# Mutating a minibinder against an HxlR-type helix-turn-helix protein

The surface this binder covers is an exposed sheet of strands, bordered by a helix end and nearby loops, with hydrophobic side chains set among polar and charged ones. It belongs to an HTH hxlR-type domain-containing protein from Bacillota. All structures and outcomes here are computed rather than measured.

Target sequence: MAKLKREYTCSLLLTMDLVGGKWKLLILWHIMHGDNRFSLLQKGIPDITEKMLTTQLREMELTGLIYRTVICEKPLNVHYAISEQYPQLNILVDSLCDFSKLYGEKNNIIVND

Starting binder, 94 residues: SPEMEGLSPEERREKRASLERFLRFSIKNHRRGIRAIVDHKREAAERVAELRASPDFNPEDVREVVRRARRKVRRARRMKANFAESIAAARAAL

The binder uses two helices. From the first, F22 rests on target T69, I71 and H79, and F25 on target I31, A81 and I82. From the second, M79, N82 and F83 cover target M32 to G34. Each candidate is made from, and compared with, the best design so far, called the baseline.

## I to E at position 27, A to D at position 89

What happens when two hydrophobic residues become acidic?

The candidate comes out ahead in the prediction, and both mutations enter the baseline. Binder A89 only grazes target I71, whereas D89 hydrogen-bonds to target N77. Position 27 has no lasting contact either way. Binder E85 also gains a salt bridge to target R37. Neither mutation can be credited alone.

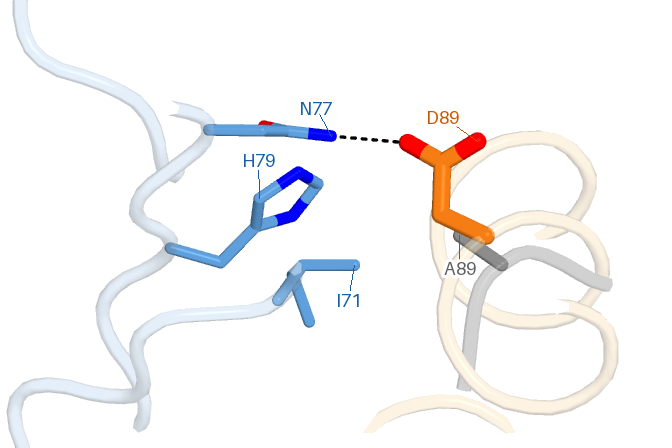
A to D at position 89, with the old side chain gray, the new one orange, and target I71, N77 and H79 blue. In every panel, a dashed line is a polar contact in that particular model; the text follows the consensus of the predictions, so the two can differ.

## N to F at position 82

How does a ring fare in place of this amide?

It is predicted to diminish binding sharply. Binder N82 hydrogen-bonds to target D35 and the backbone of G34. Phenylalanine still lies against that glycine but cannot form these bonds, which suggests the loop needs a polar partner.

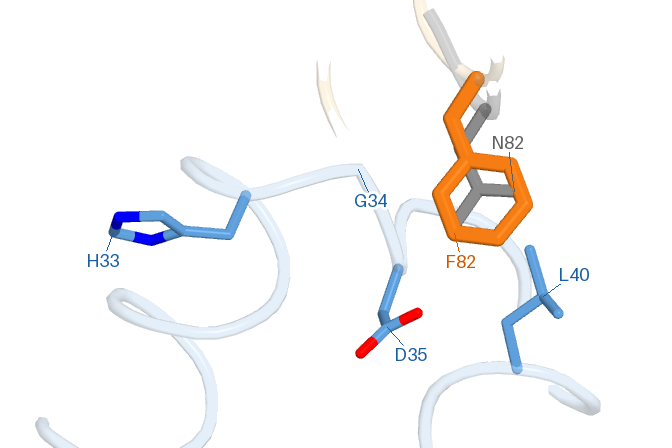
N to F at position 82, near target H33, G34, D35 and L40.

## R to G at position 75

What follows from removing this side chain?

The mutation is predicted to be tolerated, and the baseline stays as it is. Binder R75 leans on target W29, while glycine makes no lasting contact, so that interaction seems dispensable.

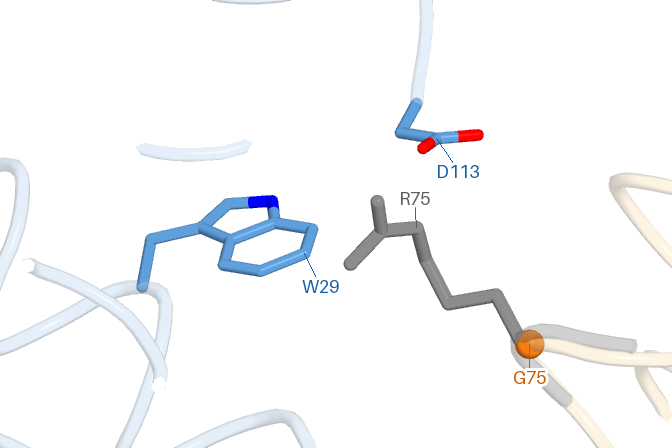
R to G at position 75, with target W29 and D113.

## K to L at position 15, K to Y at position 72

What if two lysines give way to uncharged residues?

The candidate falls far behind in the prediction. Binder K15 hydrogen-bonds to the backbone of target V70, which a leucine side chain cannot do. Position 72 only brushes target D113 before and after. The lost bond is a possible cause, but the mutations are not tested separately.

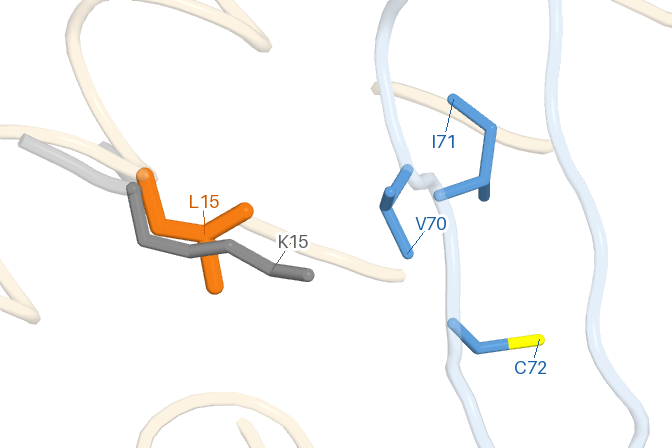
K to L at position 15, beside target V70, I71 and C72.

## F to L at position 22

How does a smaller hydrophobic residue do against the sheet?

It is predicted to boost binding greatly, and L22 joins the baseline. Binder F22 spans target T69, I71, H79 and A81, while leucine keeps T69 and H79. Binder S18 gains hydrogen bonding to target T69, and binder K15 to the backbone of target I71. The smaller side chain may let the helix settle better against the strand.

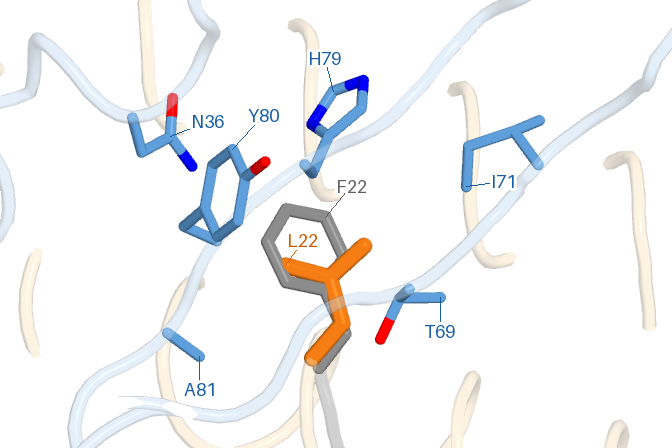
F to L at position 22, among target N36, T69, I71, H79, Y80 and A81.

## F to V at position 83, A to E at position 93

What comes of trading a ring for valine while adding a charge near the binder's end?

The pair is predicted to be very damaging. Binder F83 covers target M32, H33 and G34, whereas valine scarcely reaches the glycine. Position 93 only skims target I71 in either form. The lost packing is conspicuous, but the result does not show which mutation is responsible.

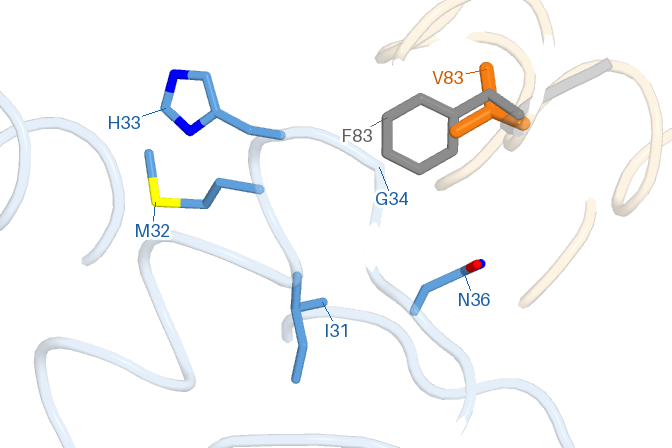
F to V at position 83, facing target I31 to G34 and N36.

## E to V at position 3, R to K at position 75

Does it matter if a loop loses a charge and an arginine becomes lysine?

The prediction hardly moves, so neither mutation is kept. In this baseline, binder R75 hydrogen-bonds to the backbone of target N112, and lysine does the same. Valine at position 3 loosens the contact with target C72, apparently at little cost.

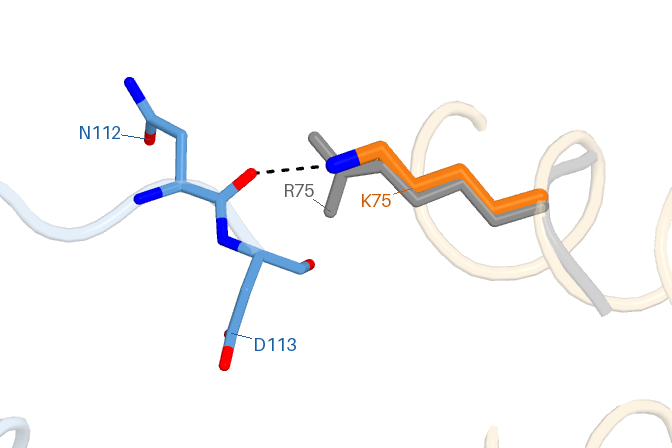
R to K at position 75, with target N112 and D113.

## D to A at position 89

What does restoring the original alanine do?

It is predicted to be tolerated, and D89 stays in the baseline. Alanine retains contact with target I71 but gives up hydrogen bonds to target N77 and H79. These bonds seem unnecessary, at least with binder L22 present, which cautions against crediting the earlier gain to aspartate alone.

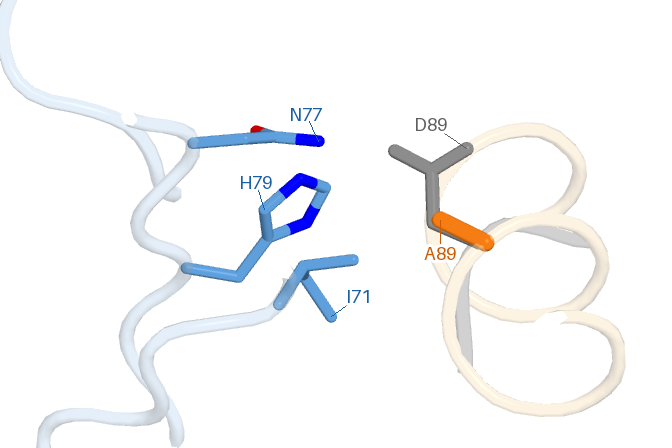
D to A at position 89, near target I71, N77 and H79.

## R to M at position 75, E to A at position 85

How does the second helix manage without these charges?

The candidate comes out about level in the prediction and is not adopted. Methionine loses the bond to target N112 and merely grazes target W29, while alanine loses the salt bridge to target R37. A new bridge from binder R78 to target D35 may compensate.

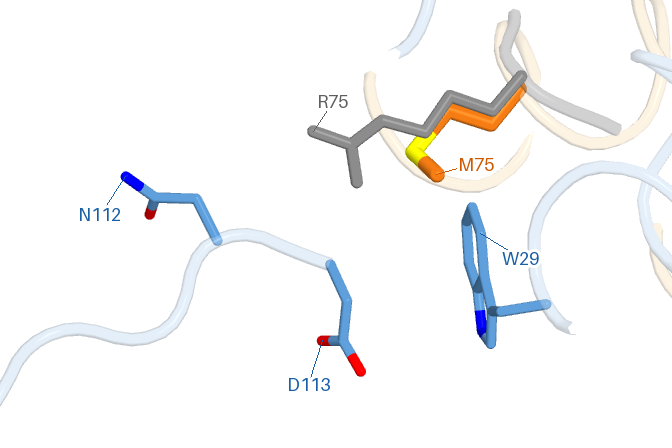
R to M at position 75, with target W29, N112 and D113.

## L to Y at position 19

What does a larger side chain do along the strand?

Predicted binding is about the same, and leucine stays. Binder L19 rests on target T69, and tyrosine extends to target I71 as well. Meanwhile binder K15 loses its bonds to the backbone of target V70 and I71. Either the changes offset each other or neither matters much.

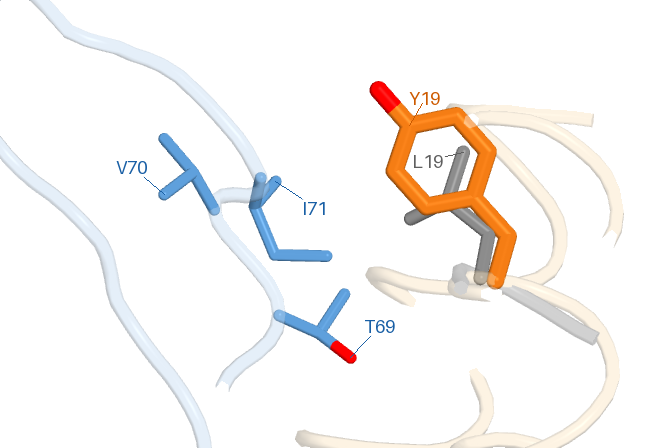
L to Y at position 19, along target T69, V70 and I71.

## F to S at position 83

What if this ring is replaced by a small polar group?

The mutation is predicted to be tolerated, though it is not carried forward. Serine abandons the packing against target M32, H33 and G34. New hydrogen bonds may compensate, from binder N29, R68 and R71 to target M32, V111 and N112 respectively. Losing the ring therefore cannot by itself explain the candidate with valine here.

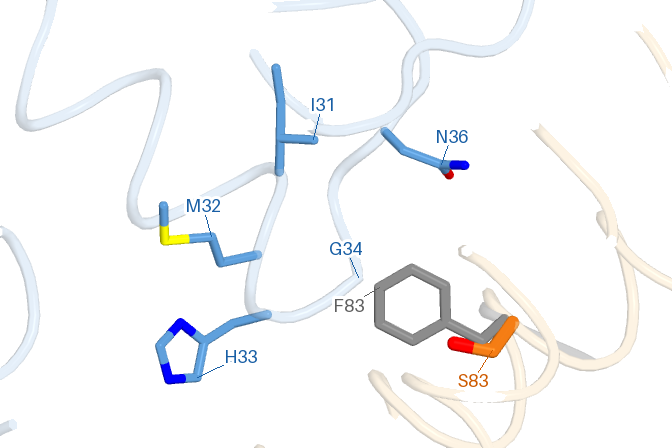
F to S at position 83, opposite target I31 to G34 and N36.

## M to S at position 79, F to R at position 83

How do two polar replacements fare at the target's helix end?

They come out behind in the prediction. Binder M79 lies against target H33, and serine instead bonds to that residue's backbone. Arginine only skims the patch that binder F83 covers. Giving up both hydrophobic side chains may be costly, or arginine may fit poorly.

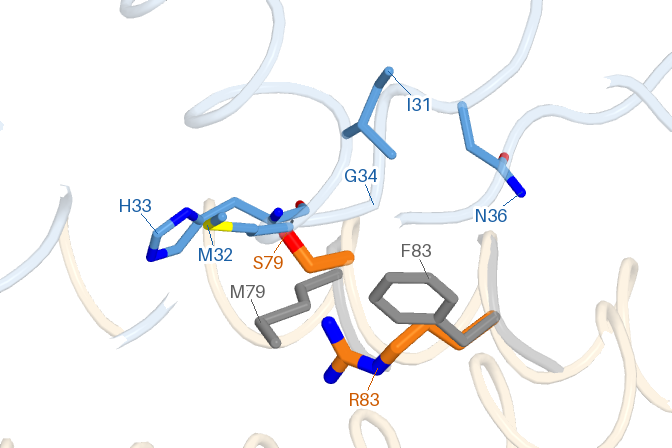
M to S at position 79 and F to R at position 83, with target I31 to G34 and N36.

## E to Q at position 3, D to L at position 89

What is the effect of replacing two acids with neutral residues?

Predicted binding is essentially unchanged, and the baseline stands. Glutamine keeps the contact with target C72. Leucine sits against target I71 without aspartate's bonds to target N77 and H79, again suggesting that position 89 is permissive.

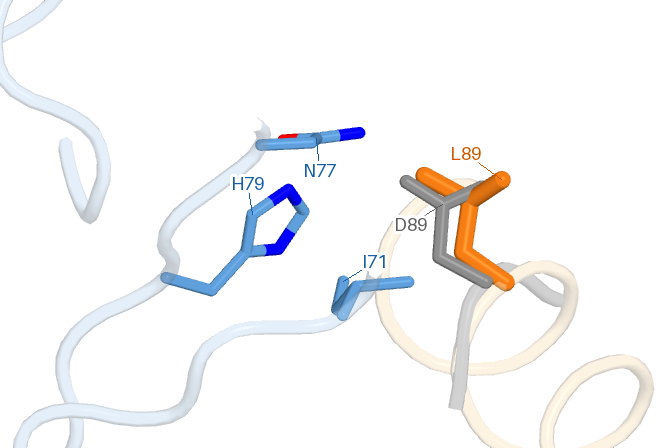
D to L at position 89, beside target I71, N77 and H79.

## S to E at position 86, A to M at position 90

What happens when two small residues facing the target grow?

The combination is predicted to diminish binding severely. Glutamate preserves serine's hydrogen bonding to target N36 and H79, and methionine makes fuller contact with target I71 than alanine does, so local contacts do not explain the result. Binder S18 and L19 both lose interactions with target T69, hinting that the added bulk shifts the first helix.

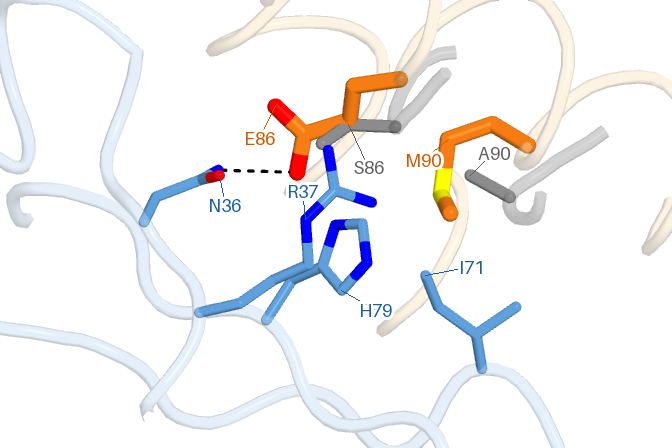
S to E at position 86 and A to M at position 90, near target N36, R37, I71 and H79.

## K to F at position 28

Does an aromatic residue at the rim make a difference?

The candidate is roughly even with the baseline in the prediction and is not kept. Binder K28 only brushes target N90, and phenylalanine finds no lasting partner, so this position probably contributes little.

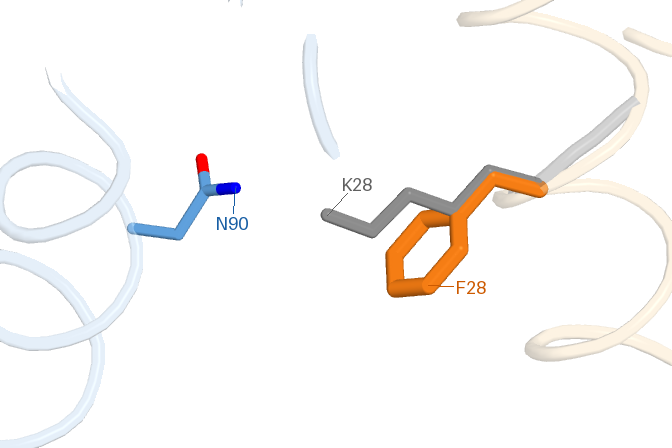
K to F at position 28, with target N90.

## R to K at position 21

How does one long basic residue compare with the other?

The swap is predicted to be tolerated, with arginine staying in the baseline. Both side chains lie against target Y67, suggesting that this contact does not depend on arginine's particular head group.

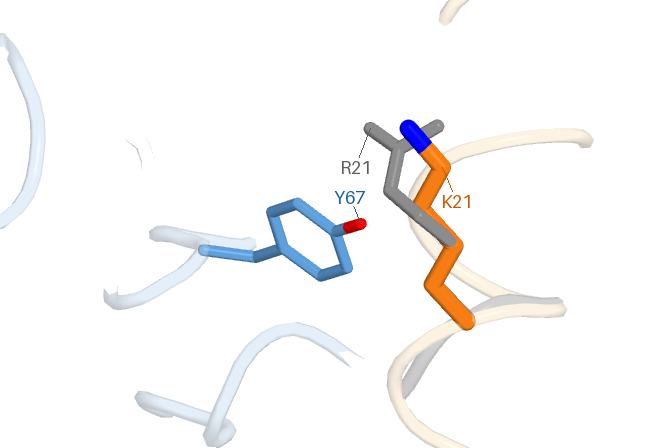
R to K at position 21, beside target Y67.

## F to Y at position 83

What does adding a hydroxyl to the ring do?

It is predicted to be damaging, and phenylalanine stays. Tyrosine gains a hydrogen bond to the backbone of target I31 and still meets G34, but no longer covers target M32 and H33. Satisfying the hydroxyl may pull the ring into a less favorable position, a constraint that the much smaller serine would escape.

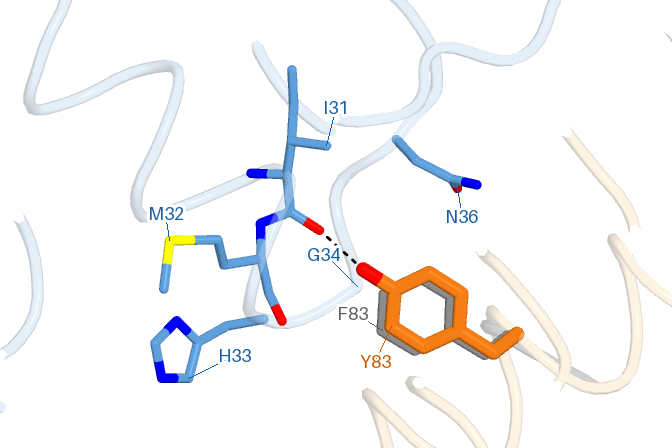
F to Y at position 83, facing target I31 to G34 and N36.

## What this target wants from a binder

The best design carries F to L at position 22, I to E at position 27 and A to D at position 89. It comes out far ahead of the start in the prediction, and its interface is modelled with confidence.

Final sequence: SPEMEGLSPEERREKRASLERLLRFSEKNHRRGIRAIVDHKREAAERVAELRASPDFNPEDVREVVRRARRKVRRARRMKANFAESIADARAAL

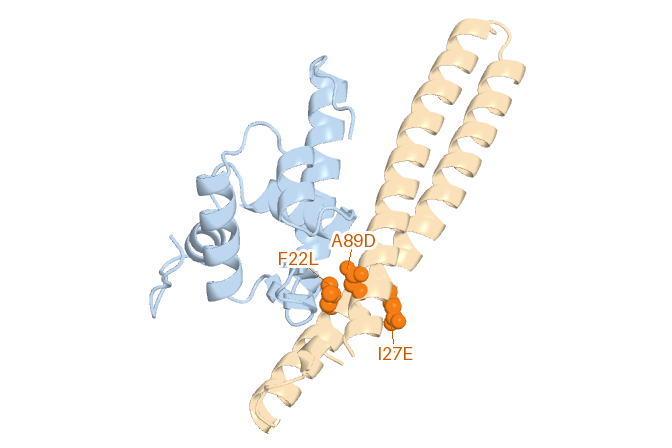
The whole final complex, with the target pale blue, the binder pale orange and the side chains that differ from the start as orange spheres.

The predictions favor hydrophobic side chains of fitting size against the sheet. The clearest case is leucine over phenylalanine at position 22, facing target T69 and H79. Binder F25 covers target I31, A81 and I82, while binder S18 bonds to target T69, and binder R24 and R32 pair with target E84 and D94. None of these is varied, so their importance is inferred from the structure alone.

Around this core, the predictions favor asparagine at position 82 for hydrogen bonding to the loop at target G34. Paired mutations also suggest, less firmly, keeping lysine at position 15 and a small serine at position 86. Position 83 accepts phenylalanine or serine, while positions 3, 19, 21, 28, 75, 85 and 89 tolerate the replacements tried on their baselines.

The changes to avoid, by prediction, are phenylalanine at position 82, tyrosine at position 83, and added bulk at positions 86 and 90 together. Valine or arginine at position 83 and leucine at position 15 are also suspect, though each is tried only alongside another mutation. On this surface, the predictions appear to reward how well the helices sit more than extra contact from any one side chain.